# Fitting a nanobody to a PilZ domain

How does a binder grip a surface where exposed backbone, charged side chains and small hydrophobic patches lie side by side? Polar groups that lose water need new partners, while nonpolar ones need a close fit. That is the problem posed by this site on a PilZ domain-containing protein from Alphaproteobacteria.

Target sequence: MIKQARPGNYEMRHASRLPVSLVVTAEHRRLGEIKLNIRNISAQGFMVQGGLDLQRGERLEVHLPIVGRMDALLVWSHDGRTGFQLERVMRDEDLRRLVRQFQDEPCIRDH

Starting nanobody (VHH): QVQLQESGGGLVQAGGSLRLSCAASGNTENINLMGWYRQAPGKEREFVAAINLDGTAYYADSVKGRFTISRDNAKNTVYLQMNSLKPEDTAVYYCASLVTRYWGQGTQVTVSS

In silico complex, binder last:
Amino acid sequence: MIKQARPGNYEMRHASRLPVSLVVTAEHRRLGEIKLNIRNISAQGFMVQGGLDLQRGERLEVHLPIVGRMDALLVWSHDGRTGFQLERVMRDEDLRRLVRQFQDEPCIRDH
Amino acid sequence: QVQLQESGGGLVQAGGSLRLSCAASGNTENINLMGWYRQAPGKEREFVAAINLDGTAYYADSVKGRFTISRDNAKNTVYLQMNSLKPEDTAVYYCASLVTRYWGQGTQVTVSS
């Protein structure tokens, strides 16, 4: 039994990441301020398009709209894409607001 | 505030095994990622392994295949099973939930040849 997790942990594992077009800033101990081009997001993590000069296990403080500052751990990097896991699960309300706000940026997404 | 308590460290011969435990208490709501880092004398703290709330595990290349991370969400406890230990695994092992604010006090692992 998961003490703090909602029922349906299986559903969370199978949920698709939600597409977004979102550029945010993040802070890294070595690199300082960097930009992340987030292309999908879920309550637990996000994927960034573009290569980063970072290795698996490195941490960032990412500045998400609506949510604020949150720590993230780099967990994979392949073919110009990088996956991060958030250290805490994002609230469903915050995730929905974030996706709604940044999924509908038509000029940026089509160019 | 989250408190992390490590246990299970010790002295072991090369080729041996140890199992580390880390219990989290306090404000543990919504913690997704828990893991282990280690620091050998004179070196920077380095990533070892992490596991998220759904049980997906991530490993540093130097330990993959030898170490297994697992978690018991009911107990807010994470385990690191370390097999085939080598002298270069000697370090203080830290349980971690967030960057520097949620570190344990560390448990020493010493692997003798």
């Amino acid at each position: 039994m998961i003490k703090q997790a909602r029922p349906g942990n299986y559903e969370m594992r199978h949920a698709s990441r939600l597409p977004v077009s979102l550029v945010v800033t993040a802070e890294h101990r070595r690199l300082g301020e960097i930009k992340l081009n987030i292309r999908n997001i879920s309550a637990q993590g996000f994927m960034v398009q573009g290569g980063l000069d970072l290795q698996r296990g490195e941490r960032l403080e990412v500045h998400l709209p609506i949510v604020g500052r949150m720590d993230a751990l780099l967990v994979w990097s392949h073919d110009g894409r990088t996956g991060f896991q958030l250290e805490r699960v994002m609230r469903d309300e915050d995730l929905r607001r974030l996706v709604r706000q940044f999924q509908d940026e038509p000029c940026i997404r089509d160019h | 505030q989250v408190q992390l308590q490590e246990s299970g460290g010790g002295l072991v011969q090369a080729g041996g095994s140890l199992r580390l435990s880390c219990a989290a208490s306090g404000n543990t709501e919504n913690i997704n990622l828990m893991g282990w880092y280690r620091q050998a004398p004179g070196k920077e703290r380095e990533f070892v392994a992490a596991i998220n709330l759904d049980g997906t595990a991530y490993y540093a290349d130097s330990v993959k295949g030898r170490f297994t991370i697992s978690r018991d969400n009911a107990k807010n406890t994470v385990y690191l099973q370390m097999n085939s230990l080598k002298p270069e695994d000697t370090a203080v092992y830290y349980c971690a939930s967030l960057v520097t604010r949620y570190w344990g006090q560390g448990t020493q692992v010493t692997v003798s040849s």

All structures and effects here come from computation, and none from experiment. Numbering is sequential along each chain and follows no antibody scheme. Each design edits the nanobody and is compared with the parent sequence, the best so far, which changes only when an edit is said to be kept.

## 1. V99A

V99 in CDR3 only grazes target R59 and E87. What does shortening it to alanine do?

Predicted affinity is essentially unchanged. A99 rests against target R88, and valine's extra methyl groups seem dispensable in this setting.

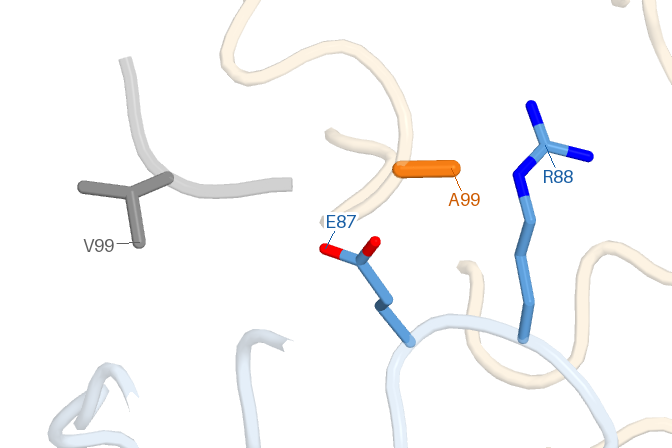
V99A near target E87 and R88, with the old binder laid onto the new pose, the old side chain gray, the new one orange and target residues blue. The close-ups each come from a single predicted structure, whose polar contacts are dashed; only those that persist from model to model count as bonds in the text.

## 2. N32F

N32 in CDR1 hydrogen-bonds to target Q85 and the backbone of Q44 and L86, pairs backbones with E87, and lies against Q44, R88 and V89. Can phenylalanine take its place?

The edit is predicted to weaken binding greatly, and no reliable pose emerges. The ring is bulky and lacks the amide's hydrogen-bonding groups, which probably both matter.

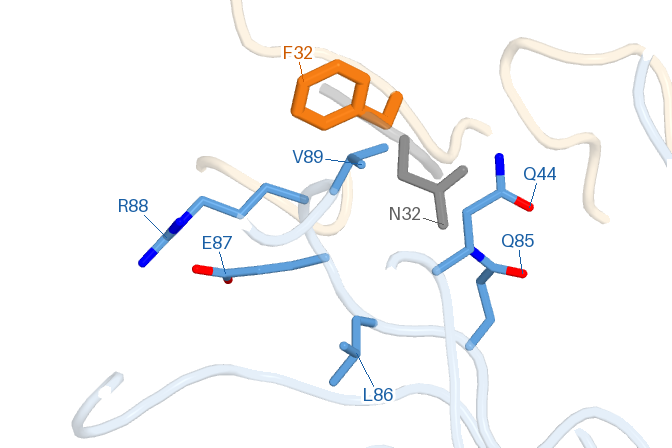
N32F with target Q44 and Q85 through V89.

## 3. L53F

L53 in CDR2 brushes target Q44 and V89. What follows from enlarging it to phenylalanine?

The edit is computed to be neutral. F53 meets target V89, while binder L98 loses contact with target E87, perhaps an even trade.

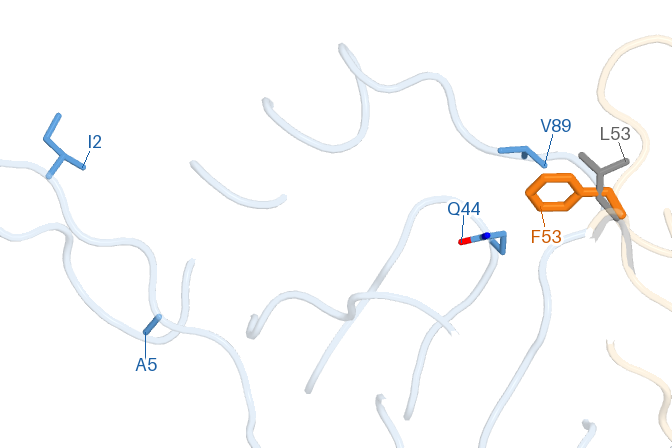
L53F with target I2, A5, Q44 and V89.

## 4. N32Y and N52Y

Both asparagines hydrogen-bond to target Q85, and N32 also bonds to the nearby target backbone. How do two tyrosines fare?

Predicted affinity decreases sharply, and the complex cannot be modelled with confidence. The earlier phenylalanine result makes N32Y a likely cause, but the effect of N52Y is unknown.

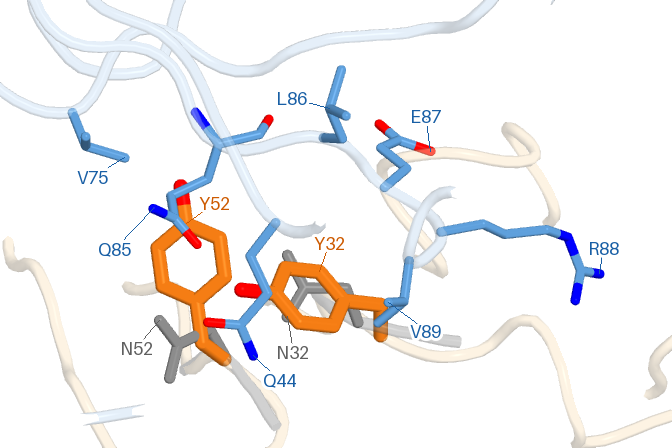
N32Y and N52Y laid onto the parent's pose, near target Q44, V75 and Q85 through V89.

## 5. N30W and V99Q

N30 pairs its backbone with that of target V89, and V99 lightly touches target R59 and E87. What happens with tryptophan and glutamine?

The pair is expected to hurt badly. With no trustworthy pose, contacts cannot show which edit is responsible.

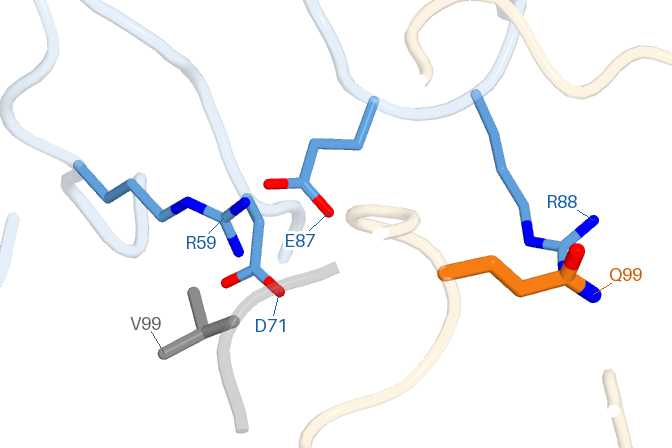
V99Q laid onto the parent's pose, near target R59, D71, E87 and R88.

## 6. E29Y and L53R

E29 makes a backbone hydrogen bond with target R88, and L53 skims target Q44 and V89. What comes of a ring at 29 and a positive charge at 53?

The design is computed to be strongly unfavorable, and its placement is uncertain. Both edits make the binder more positive, which may be unwelcome near target R88, though neither is tested alone.

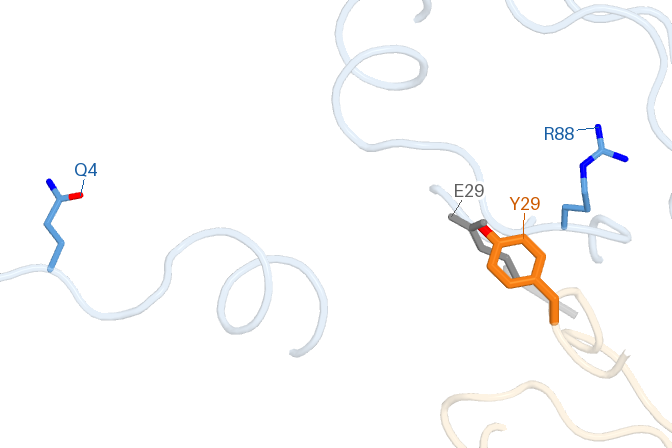
E29Y with target Q4 and R88.

## 7. D54I and L98G

D54 in CDR2 scarcely reaches target Q44. L98 in CDR3 lies against target D71 and E87 and makes a backbone hydrogen bond with R59. What do isoleucine and glycine bring?

Predicted affinity increases greatly, and both edits are kept. I54 contacts target A15, G98 only grazes target D71 and E87, and binder Y58 gains a hydrogen bond to target Q85. Glycine may let CDR3 settle without a greasy side chain between acids, and isoleucine may add nonpolar contact, but this design cannot divide the credit.

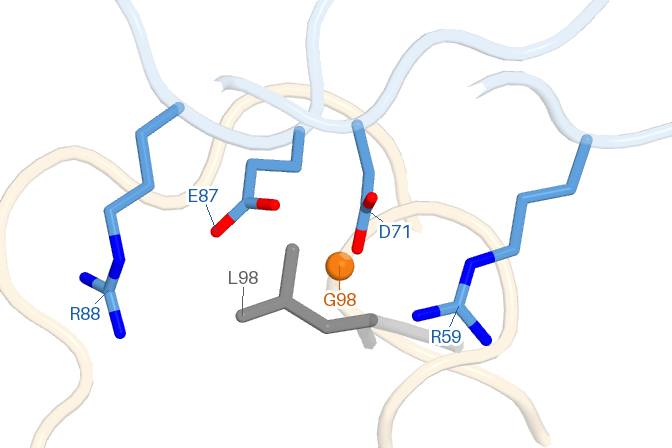
L98G with target R59, D71, E87 and R88.

## 8. Y58S

Y58 in CDR2 rests on target V75 and Q85 and hydrogen-bonds to the latter. Is serine, a hydroxyl without the ring, a match for it?

The edit is predicted to weaken binding. S58 still touches target V75 but loses Q85, suggesting that the ring supplies useful reach and surface.

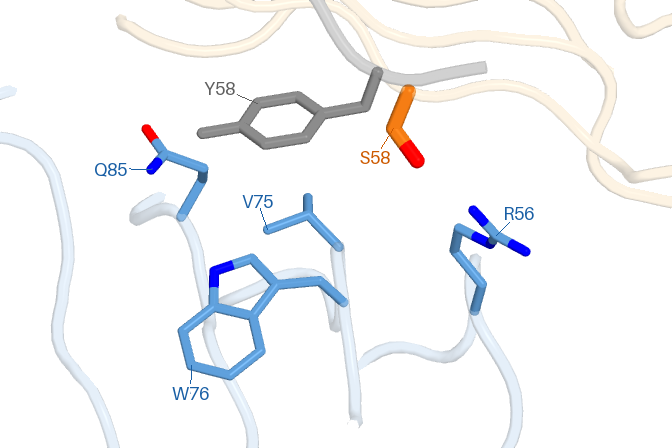
Y58S with target R56, V75, W76 and Q85.

## 9. N32H

N32 hydrogen-bonds with target Q44, Q85, L86 and E87. How does histidine, another donor and acceptor, compare?

Predicted affinity decreases. H32 lies against target R88 and V89 without those bonds. Binder N27 and N30 lose their backbone bonds too, and binder L53 leaves target V89. The ring's shape probably displaces the loop.

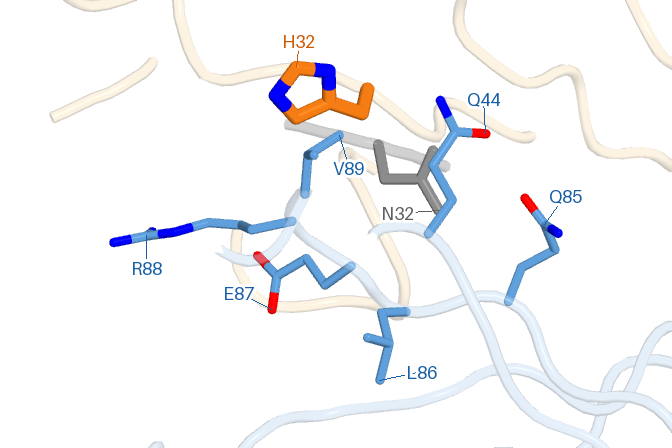
N32H with target Q44 and Q85 through V89.

## 10. V99A

In the current parent sequence, V99 sits against target D71, A72, L73 and E87. What does alanine do here?

It is predicted to strengthen binding and is kept. A99 retains all these contacts except target L73. The same edit is neutral in design 1, so the intervening edits have probably moved this position into a tighter space, where a methyl group fits better.

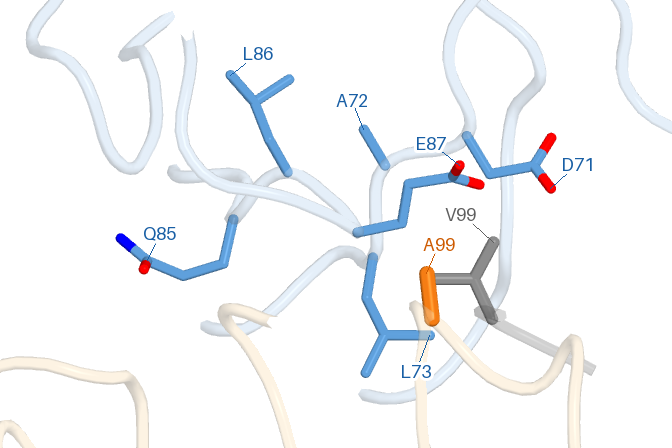
V99A with target D71, A72, L73 and E87.

## 11. Y58F

Y58 covers target V75 and Q85, with a hydrogen bond to Q85. What if it loses only its hydroxyl?

The edit is computed to be favorable and is kept. F58 gives up the hydrogen bond but adds target W76 to its contacts. Together with the serine result, this suggests that the patch rewards the ring more than the hydroxyl.

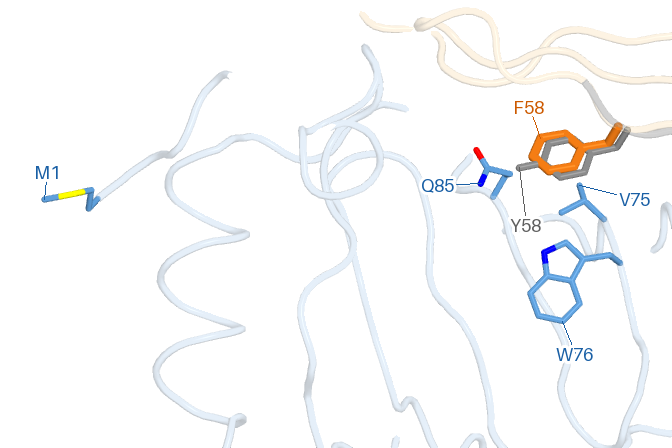
Y58F with target M1, V75, W76 and Q85.

## 12. L33A and G98L

L33 in CDR1 leans on target L73 and Q85, while G98 hardly touches target D71 and E87. What follows from trimming one and restoring leucine at the other?

Predicted affinity decreases steeply, leaving no dependable pose. Lost hydrophobic contact at 33 and crowding at 98 could each contribute.

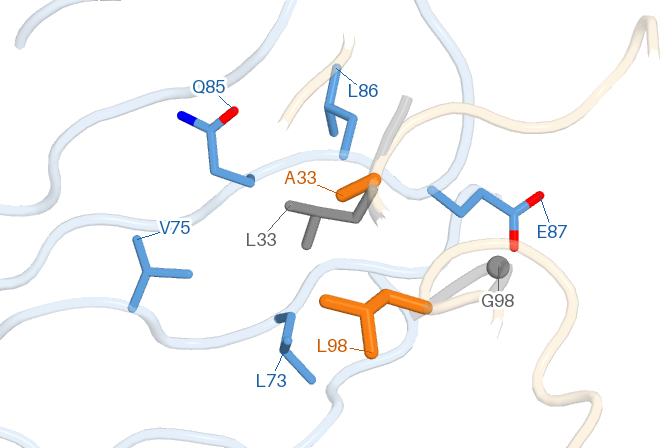
G98L and L33A laid onto the parent's pose, near target L73, V75, Q85 and E87.

## 13. N30D and T56N

N30 bonds backbone to backbone with target V89, and T56 has no lasting target contact. How do aspartate and asparagine fare?

Predicted binding stays about the same. D30 preserves the backbone bond, and N56 reaches target R13 with no evident benefit.

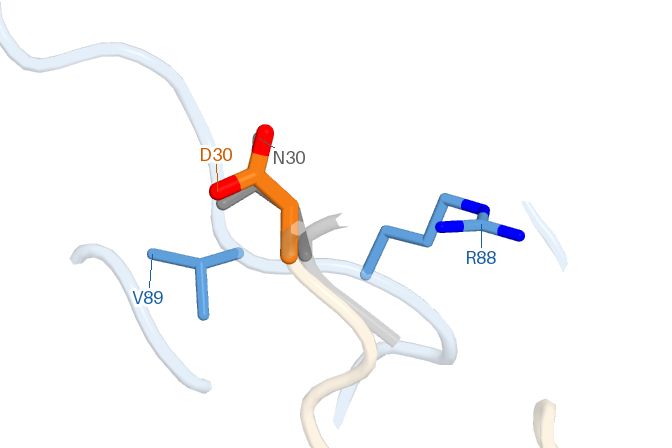
N30D with target R88 and V89.

## 14. N30D

What does aspartate alone do in place of N30, the backbone partner of target V89?

It is expected neither to help nor to hurt. The bond persists, presumably because a similarly shaped side chain leaves the backbone where it is.

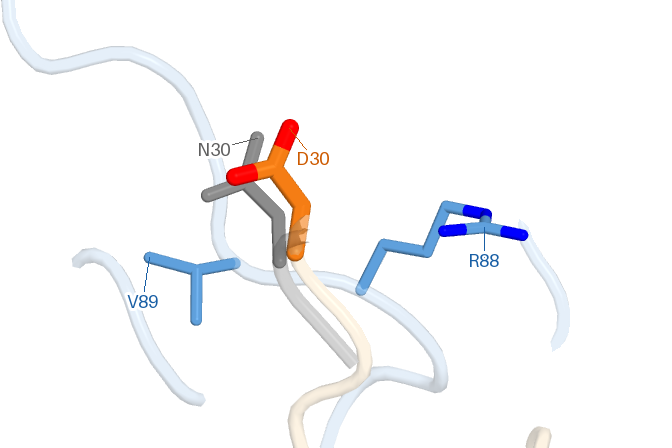
N30D beside target R88 and V89.

## 15. N32S

The amide of N32 reaches target Q44, Q85 and L86. Can the shorter, still polar serine serve?

The edit is expected to hurt. S32 retains the backbone bond with target E87 and contact with R88, but loses the amide's bonds. Binder L33 gains a backbone bond to target E87, yet binder N27 and N30 lose theirs, and F58 leaves target W76. Serine seems too short to bridge the same partners.

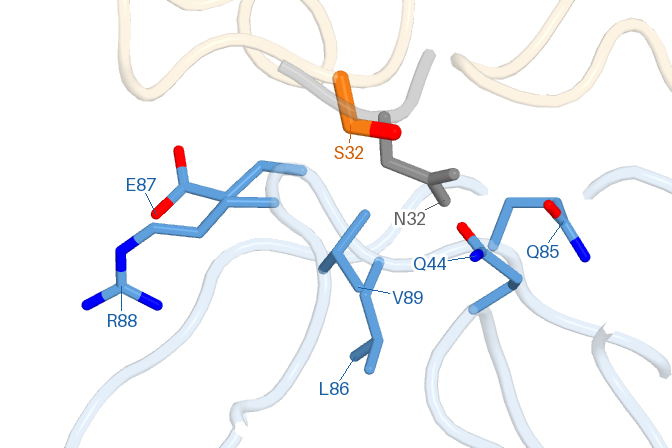
N32S with target Q44 and Q85 through V89.

## 16. A99Y

A99 nestles against target D71, A72 and E87 and makes a backbone hydrogen bond with R59. What does tyrosine do there?

It is predicted to weaken binding severely. Y99 touches only target R59 and D71, and binder Y37, I54 and F58 lose packing against target G57, Q44 and W76, respectively. Such scattered losses suggest that the ring shifts the whole nanobody.

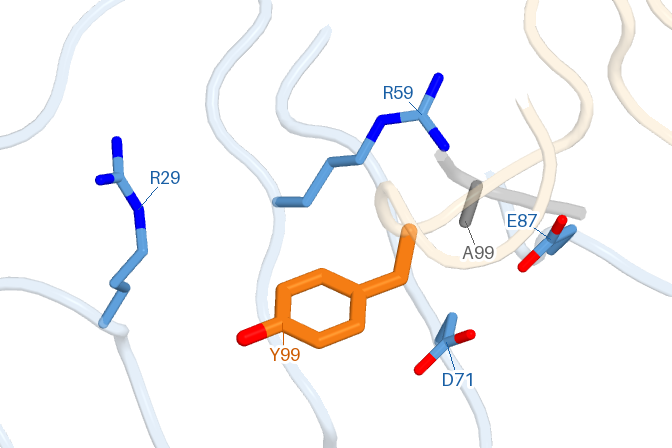
A99Y near target R29, R59, D71 and E87, with the old binder laid onto the new pose.

## 17. E29D and N32I

E29 has a backbone bond with target R88, and N32 both bonds to and lies against the target around Q44 and Q85 through V89. What about a shorter acid and a nonpolar isoleucine?

The pair is computed to be highly unfavorable. I32 touches target Q44, R88 and V89 without hydrogen bonds, and D29 has no stable contact. Binder N27 loses target R88, and binder L53 loses target V89. The missing amide is a plausible cause, although E29D may contribute.

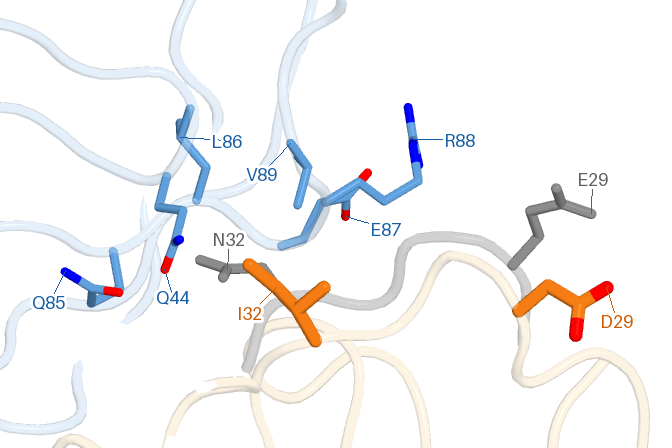
N32I and E29D with target Q44 and Q85 through V89.

## 18. G98Y

G98 makes only glancing contact with target D71 and E87. What does adding a tyrosine side chain do?

Predicted affinity decreases greatly. Y98 meets target L73 and E87, and binder R101 gains a salt bridge with target E61. However, binder A99 loses target D71 and A72, and binder F58 loses target W76. The new contacts apparently cost a better fit elsewhere.

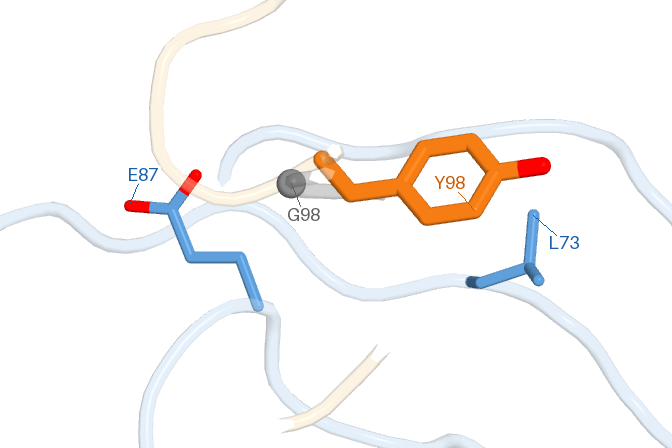
G98Y with target L73 and E87.

## 19. G98L and T100I

G98 skims target D71 and E87, and T100 hydrogen-bonds to target R59. How do two hydrophobic replacements fare?

They are predicted to weaken binding. L98 contacts target E87, and I100 touches target R59 without the hydrogen bond. Either the added bulk or the lost hydroxyl could be responsible.

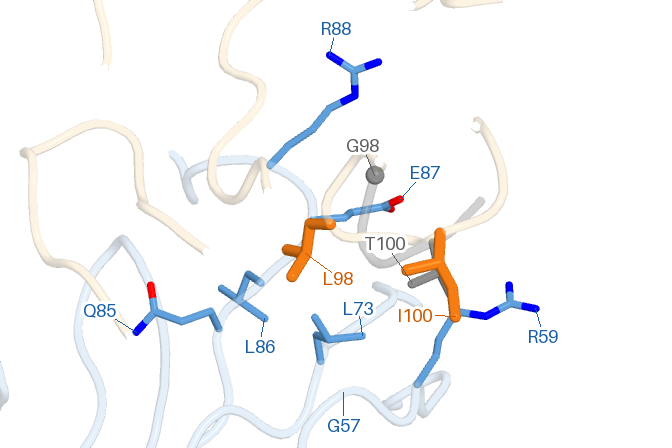
G98L and T100I with target residues including R59, L73 and E87.

## What this target wants

The best design carries D54I, Y58F, L98G and V99A. It has a confidently modelled interface and is predicted to bind far more strongly than the starting nanobody.

Final sequence: QVQLQESGGGLVQAGGSLRLSCAASGNTENINLMGWYRQAPGKEREFVAAINLIGTAFYADSVKGRFTISRDNAKNTVYLQMNSLKPEDTAVYYCASGATRYWGQGTQVTVSS

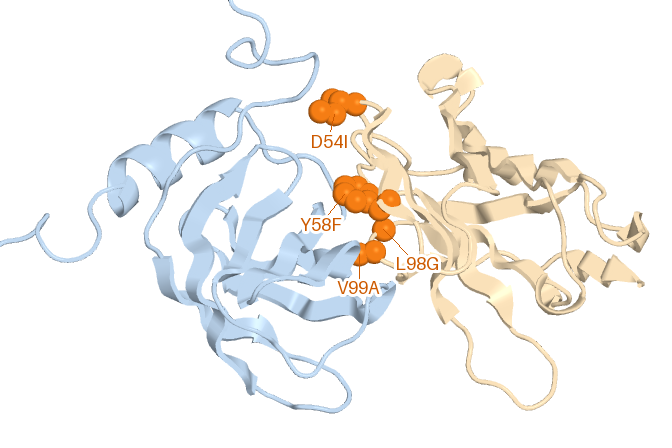
The final complex, with the target pale blue, the binder pale orange and side chains that differ from the start as orange spheres.

The predictions favor asparagine at binder position 32, where its amide matches target Q85 and the backbone of Q44 and L86. Every design that replaces it, whether with an aromatic, aliphatic or polar residue, is computed to be unfavorable. Nearby, binder positions 27, 29 and 30 hold target R88 and V89 through backbone bonds, and position 30 tolerates aspartate.

They also favor phenylalanine at 58, against target V75, W76 and Q85, and small residues in CDR3: glycine at 98 and, alongside it, alanine at 99, close to target D71, A72 and E87. Isoleucine at 54, which ends up against target Q44, belongs to the favored combination, though its own share is unknown. Binder L33, N52 and T100 are likewise edited only in pairs, so retaining them is a matter of caution. Binder Y37, F47, Y59 and D61 engage target R56 and G57 but are untested.

By these predictions, a designer should avoid replacing the amide at 32, removing the ring at 58, or adding bulk at 98 and 99, even where a larger side chain offers new contacts.